# A minibinder against a MaoC family dehydratase

A proline lies exposed on a strand of this MaoC family dehydratase from an Alphaproteobacteria bacterium, offering a rigid, nonpolar ring on a surface rich in charged residues. The binder is a helical protein of 80 residues.

Target: MSILHFEDFTVGRVFPCGPYTVSKDEIFEFAREFDPQPHHLDEEAASKSMLKGLSASGWHVCAIAMRMIADDILNKAASRGGVGTHDVRWIKPVRPGDTLRLEVEVSETSEPRSKPEFGFVTIQIRMFNAHEQVAQLSMIPIIAKRGSA

Starting binder: SFEEEARRIFESAERQGEEILRTAGSALEASDRISALYLSLKAQLRAAAGDNDELYASAEERAWEFLKRQQQEIEELERQ

The predicted pose of the binder on its target:
């Protein structure tokens, strides 16, 4: 199976990623390690919070997006890392049991003059549960061109 | 009704997807044309649902599933 290279990421191309089902246990595990706020660790505290119930850390939501993108796009591509992520918006809470999916659209590409073997691919990431969009963010993977090492 | 209109929209998308897979000269061409079809499908479903976000959300999930199936088909053809 051939892998994707920079030239395969044309502006307007859309990749579906997922699905991914979020468990209560992983919400607790991530929060204990990386975001130990009560509304991510304790159902009673969460029910009294502005989130009105247990929800995943926003950073956990980003990690889930990255997992889906790795599985469905970047591990099938000549990926060489990334420049950054930006415009992260957490729109709705992500709850235990939610099944998440992504719509990933290539919005821009560029070719740095100093590194002709690579290109930069800007992707717009929209994350949905069964009902609505729950998050959005953008990323800039670095992808090798065909014929480069 | 929305259901009848959505059914016709999805039936048309299925036929167009089959045509793209049959006639595209490369996996890249197929992927680009399927992406455009998907965006058109969403626009048609949005128009059919009007301001009813609940109707649109359910149909939009099915459009995403359509895109997923088409992209998987392209990947299978590339293996040949």
């Amino acid at each position: 199976m051939s892998i994707l290279h920079f030239e395969d990421f044309t502006v307007g191309r859309v990749f579906p990623c997922g699905p991914y089902t979020v468990s209560k246990d992983e919400i607790f595990e991530f929060a204990r390690e990386f975001d130990p706020q009560p509304h991510h660790l304790d159902e009673e505290a969460a029910s009294k919070s502005m989130l009105k119930g247990l929800s995943a850390s926003g950073w956990h939501v980003c990690a889930i997006a990255m997992r889906m993108i790795a599985d469905d796009i970047l591990n099938k591509a000549a990926s060489r890392g990334g420049v950054g992520t930006h415009d992260v918006r957490w729109i709705k809470p992500v709850r235990p049991g939610d099944t998440l999916r992504l719509e990933v659209e290539v919005s821009e590409t560029s070719e740095p003059r100093s590194k002709p073997e690579f290109g930069f691919v800007t992707i717009q990431i929209r994350m949905f549960n069964a009902h609505e969009q729950v998050a959005q963010l953008s990323m800039i993977p670095i992808i090798a061109k065909r014929g480069s090492a | 009704s929305f259901e009848e209109e959505a059914r016709r929209i999805f039936e048309s998308a299925e036929r167009q997807g089959e045509e793209i897979l049959r006639t595209a000269g490369s996996a890249l061409e197929a992927s680009d044309r399927i992406s455009a079809l998907y965006l058109s499908l969403k626009a048609q479903l949005r128009a059919a649902a009007g301001d009813n976000d609940e109707l649109y959300a359910s149909a939009e999930e099915r459009a995403w599933e359509f895109l997923k199936r088409q992209q998987q088909e392209i990947e299978e053809l590339e293996r040949q």

The binder's second helix runs past target D8, T10, R13 and V14, while its third crosses the proline, P16, and reaches target R101. All structures here are predictions, and every verdict on binding is computed from them rather than measured. Each mutant is compared with its parent, the best design up to that point.

## L67Y and E78F

With L67Y and E78F, predicted affinity falls sharply. In the parent's third helix, L67 rests against target V14 and P16, and E78 hydrogen-bonds to target S2. The mutant cannot be placed reliably. Tyrosine may crowd the nonpolar patch and phenylalanine cannot make the hydrogen bond, but their effects are inseparable here.

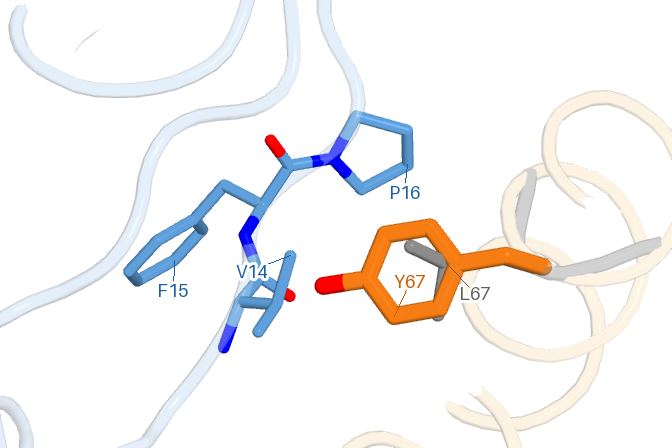
L67Y overlaid on the parent's pose near target V14, F15 and P16, with the old side chain gray, the new one orange and target residues blue. In every panel, a dashed line is a polar contact in that particular model; the discussion ignores those that don't recur across predictions.

## S35Y and L67V

The mutant carrying S35Y and L67V is a much poorer predicted binder. S35, on the second helix, nestles against target R13 and V14 and hydrogen-bonds to the V14 backbone. Tyrosine may not fit there, while valine shortens the reach of position 67. No dependable pose emerges to separate these explanations.

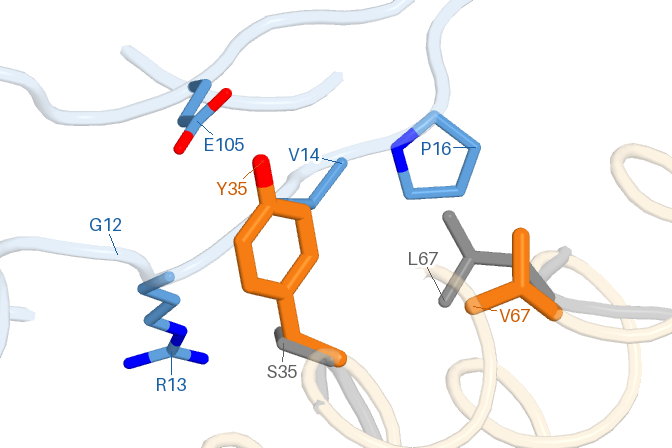
S35Y and L67V overlaid on the parent's pose, with target G12, R13, V14, P16 and E105.

## L67E

L67E lowers predicted affinity steeply and leaves the binding mode uncertain. A carboxylate would probably give up water beside target V14 and P16 without finding a polar partner, a cost leucine avoids.

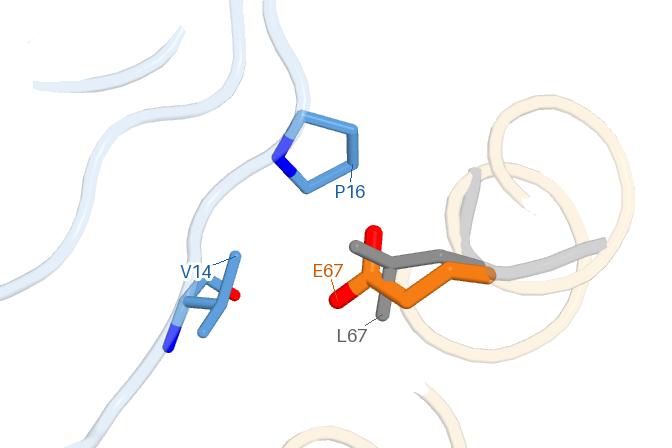
L67E overlaid on the parent's pose beside target V14 and P16.

## W64F

W64F makes a far poorer predicted binder, with no trustworthy pose. The tryptophan, on the third helix, spans target P16, C17, G18 and R101 and hydrogen-bonds to the backbone of target L102. Phenylalanine is smaller and lacks the indole NH, so both coverage and hydrogen bonding may matter.

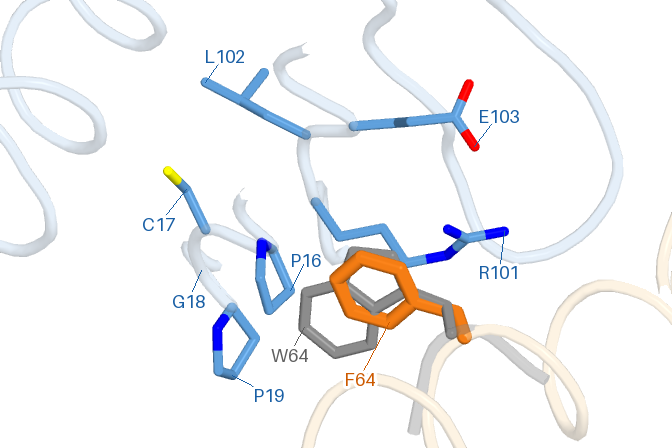
W64F among target P16, C17, G18, P19, R101, L102 and E103.

## K68L

Predicted affinity falls with K68L. One turn beyond W64, the lysine lies along target P16, hydrogen-bonds to the target's G18 backbone and forms a salt bridge with its D72. Leucine could replace only the nonpolar contact, which may explain why the mutant's placement is uncertain.

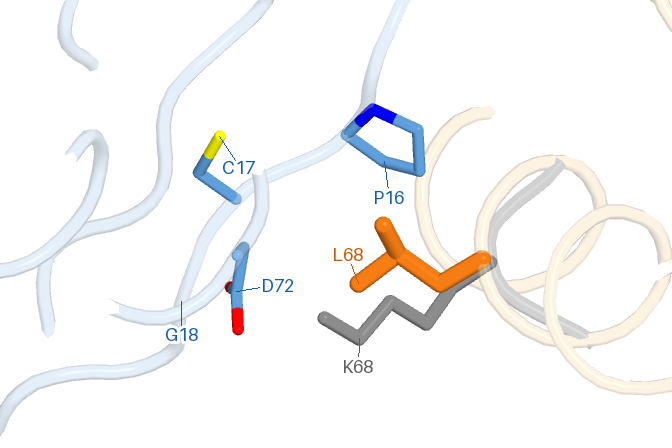
K68L overlaid on the parent's pose near target P16, C17, G18 and D72.

## L28I and Y38S

Together, L28I and Y38S give a much poorer predicted binder. On the second helix, L28 touches target D8, while Y38 covers target V14 and E103 and hydrogen-bonds to the latter. Serine seems too short for that role, but isoleucine's altered branching could also contribute. The pose is unresolved.

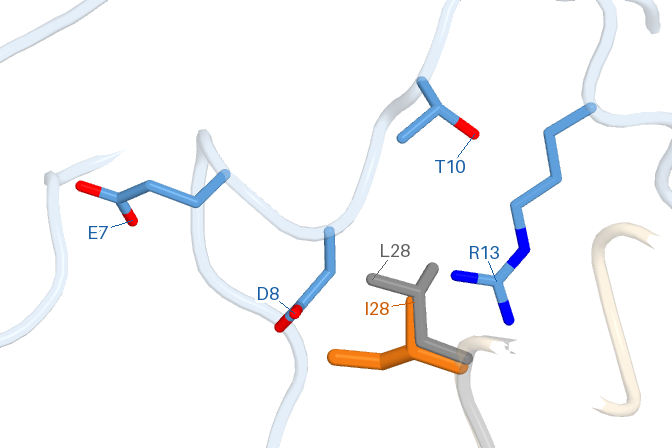
L28I beside target E7, D8, T10 and R13.

## Q71A

Q71A brings a large fall in predicted affinity, and no reliable pose. The parent's glutamine, on the third helix, leans on target P16. Alanine is shorter and nonpolar, but this modest contact does not readily explain so large an effect.

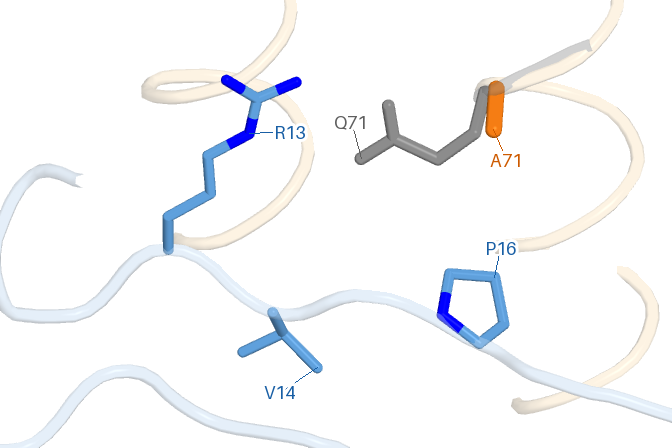
Q71A overlaid on the parent's pose near target R13, V14 and P16.

## K68E

The K68E mutant is a far poorer predicted binder, of uncertain orientation. Glutamate cannot donate a hydrogen bond to the target's G18 backbone and would face like charge at target D72. Such repulsion may explain why it fares worse than leucine.

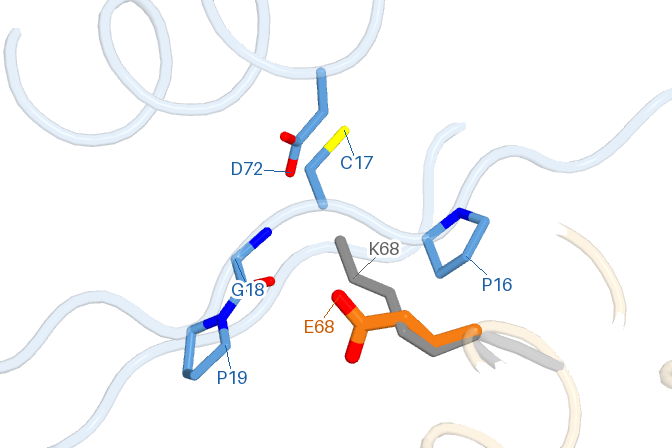
K68E overlaid on the parent's pose near target P16, C17, G18, P19 and D72.

## A57G

Predicted affinity rises with A57G. The alanine, on the third helix, presses against target H131, whereas glycine only grazes that residue and target A130. Removing the methyl group may ease the fit against this loop, though the contacts do not establish why. This mutant becomes the parent.

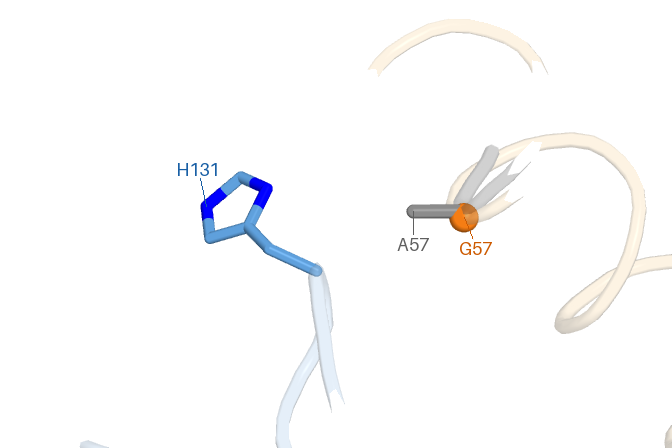
A57G beside target H131.

## D32Y

D32Y produces a much poorer predicted binder that cannot be positioned with confidence. The aspartate, on the second helix, hydrogen-bonds to target T10. Tyrosine's hydroxyl lies at the far end of a bulky ring, probably beyond where this bond needs it.

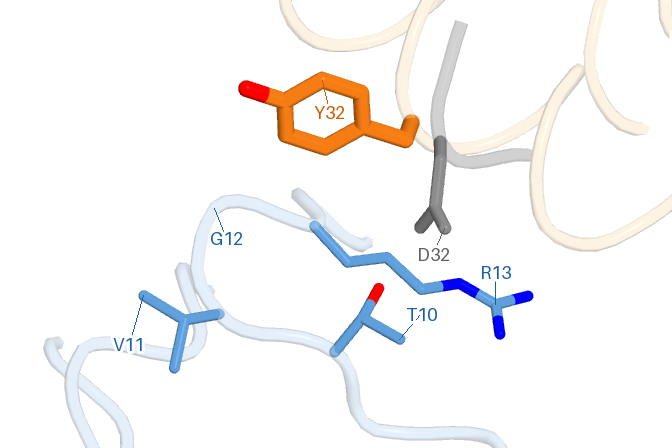
D32Y near target T10, V11, G12 and R13.

## L39R

With L39R, predicted affinity rises greatly. The leucine, on the second helix, contacts target V14; arginine instead hydrogen-bonds to the backbone of target G12. Its long, flexible side chain suits an exposed backbone carbonyl, and that bond appears worth more than the nonpolar contact surrendered. R39 joins G57 in the parent.

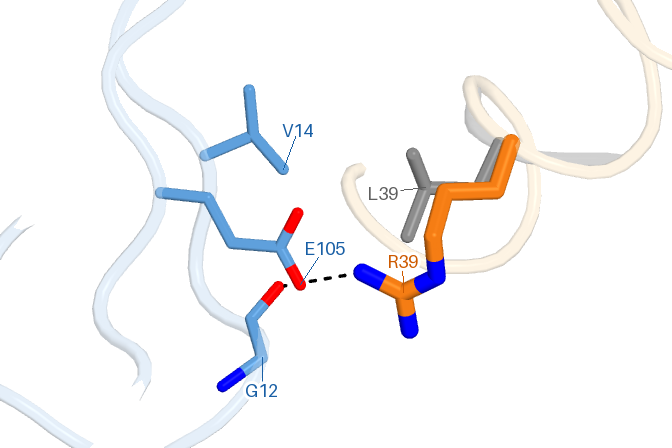
L39R with target G12, V14 and E105.

## L28F

L28F sends predicted affinity far down. Phenylalanine touches target D8 and T10, just as leucine does in this parent. Elsewhere, binder K42 is no longer close to the like-charged target R126, which should be harmless. The contacts leave the fall unexplained, although the ring may fit awkwardly.

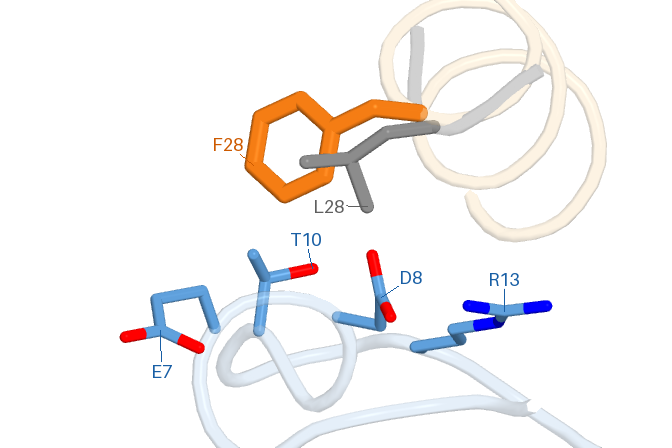
L28F beside target E7, D8, T10 and R13.

## L67I

Predicted affinity is essentially unchanged by L67I. Isoleucine keeps the contacts with target V14 and P16, suggesting that an aliphatic side chain of leucine's size suffices. Binder K68 gains a hydrogen bond to the P16 backbone, and binder E75 a salt bridge with target K76, without net benefit. The parent keeps leucine.

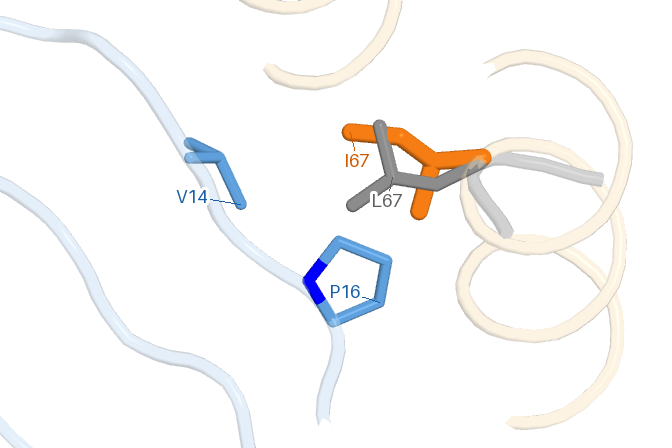
L67I against target V14 and P16.

## S35T

S35T yields a far poorer predicted binder. Threonine still touches target V14 but loses the backbone hydrogen bond and the contact with target R13. Binder S31 and Y38 also lose packing against R13 and V14, respectively, and binder E60 its salt bridge to target R101. New bridges from binder R39 and E75 to target E105 and K76 do not compensate. Even one extra methyl group seems to disturb this close approach.

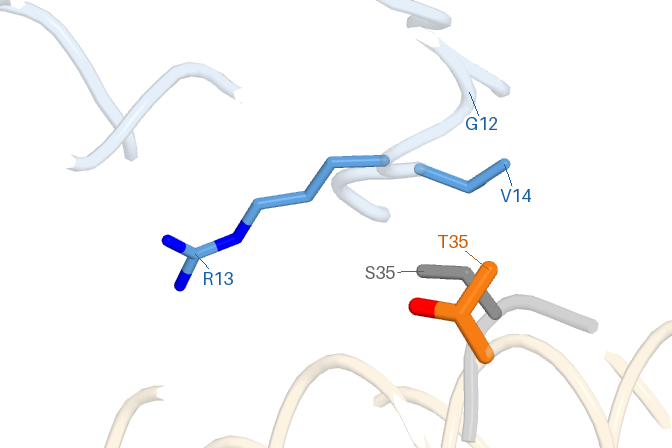
S35T beside target G12, R13 and V14.

## E60D and E61L

The combination of E60D and E61L is a better predicted binder. On the third helix, D60 preserves the salt bridge to target R101 while withdrawing from target F128 and the like-charged E103. L61 lies against R101, as glutamate did, and binder E75 regains its bridge to target K76. Reduced repulsion or better nonpolar contact could be responsible; neither substitution is tested alone. Both pass into the parent.

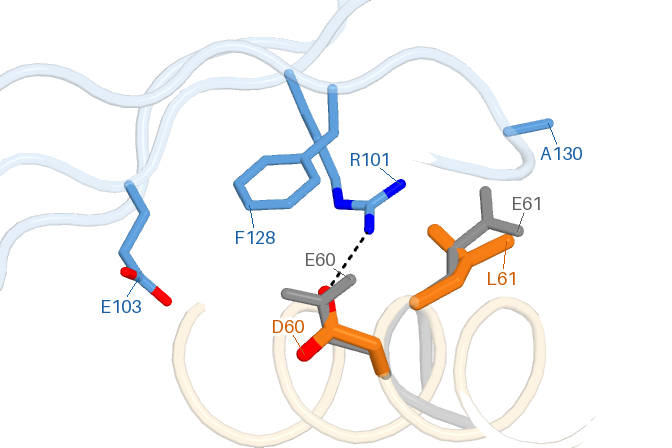
E60D and E61L with target R101, E103, F128 and A130.

## Q71S

Q71S leaves predicted affinity about level. Serine still touches target P16, so glutamine's length appears unnecessary. The contrast with alanine hints that polarity matters, although the parents differ and no hydrogen bond accounts for it. Q71 stays.

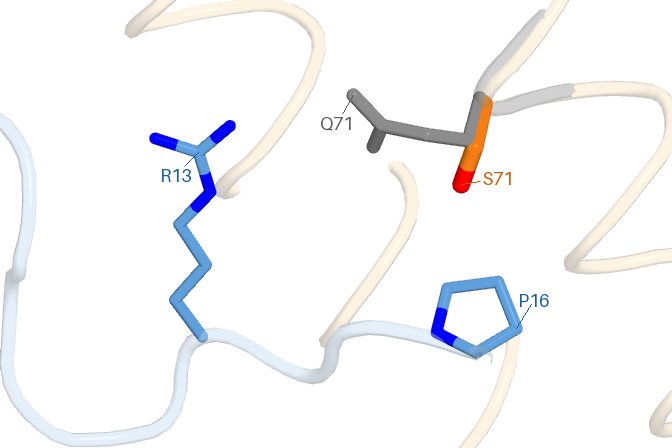
Q71S near target R13 and P16.

## K42R and L61N

Predicted affinity falls heavily when K42R accompanies L61N. On the second helix, R42 retains lysine's salt bridge to target E103 and its proximity to the positive target R126. N61 trades leucine's packing against target R101 for a hydrogen bond. Either arginine's bulk or the lost packing could be costly, and the parent stands.

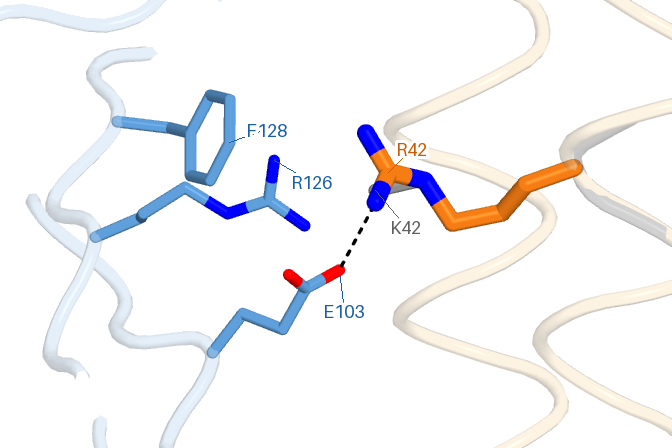
K42R with target E103, R126 and F128.

## What the target wants

The best design carries L39R, A57G, E60D and E61L, and is a far better predicted binder than the starting design, with a confidently modelled interface.

Final binder: SFEEEARRIFESAERQGEEILRTAGSALEASDRISALYRSLKAQLRAAAGDNDELYGSADLRAWEFLKRQQQEIEELERQ

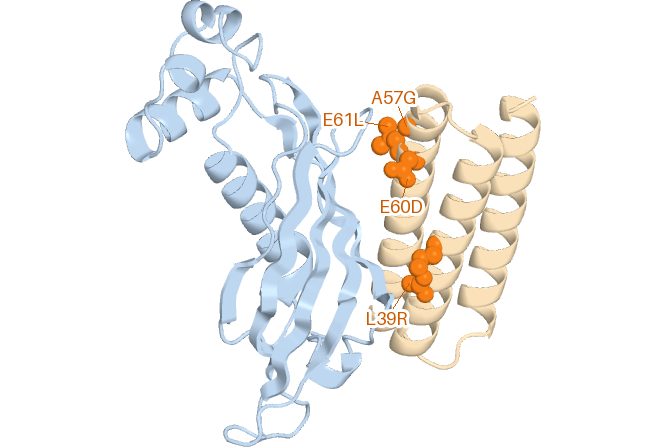
The final complex, with the target pale blue, the binder pale orange and side chains that differ from the start as orange spheres.

Around target V14 and P16, the predictions favor tryptophan at binder position 64, leucine or isoleucine at 67, and glutamine or serine at 71. They also favor side chains that hydrogen-bond to the target's backbone: S35 to V14, R39 to G12, W64 to L102 and K68 to G18, with the lysine also pairing with target D72. Binder D32 suits target T10, and glycine at 57 suits the H131 loop. Binder D60 and L61 are favored as a pair against target R101, while the case for Y38 and K42 beside target E103 rests on double mutants.

The predictions argue against aromatic rings at binder positions 28 and 32, added bulk at 35, a smaller ring at 64, negative charge at 67 or 68, loss of the positive charge at 68, and alanine at 71.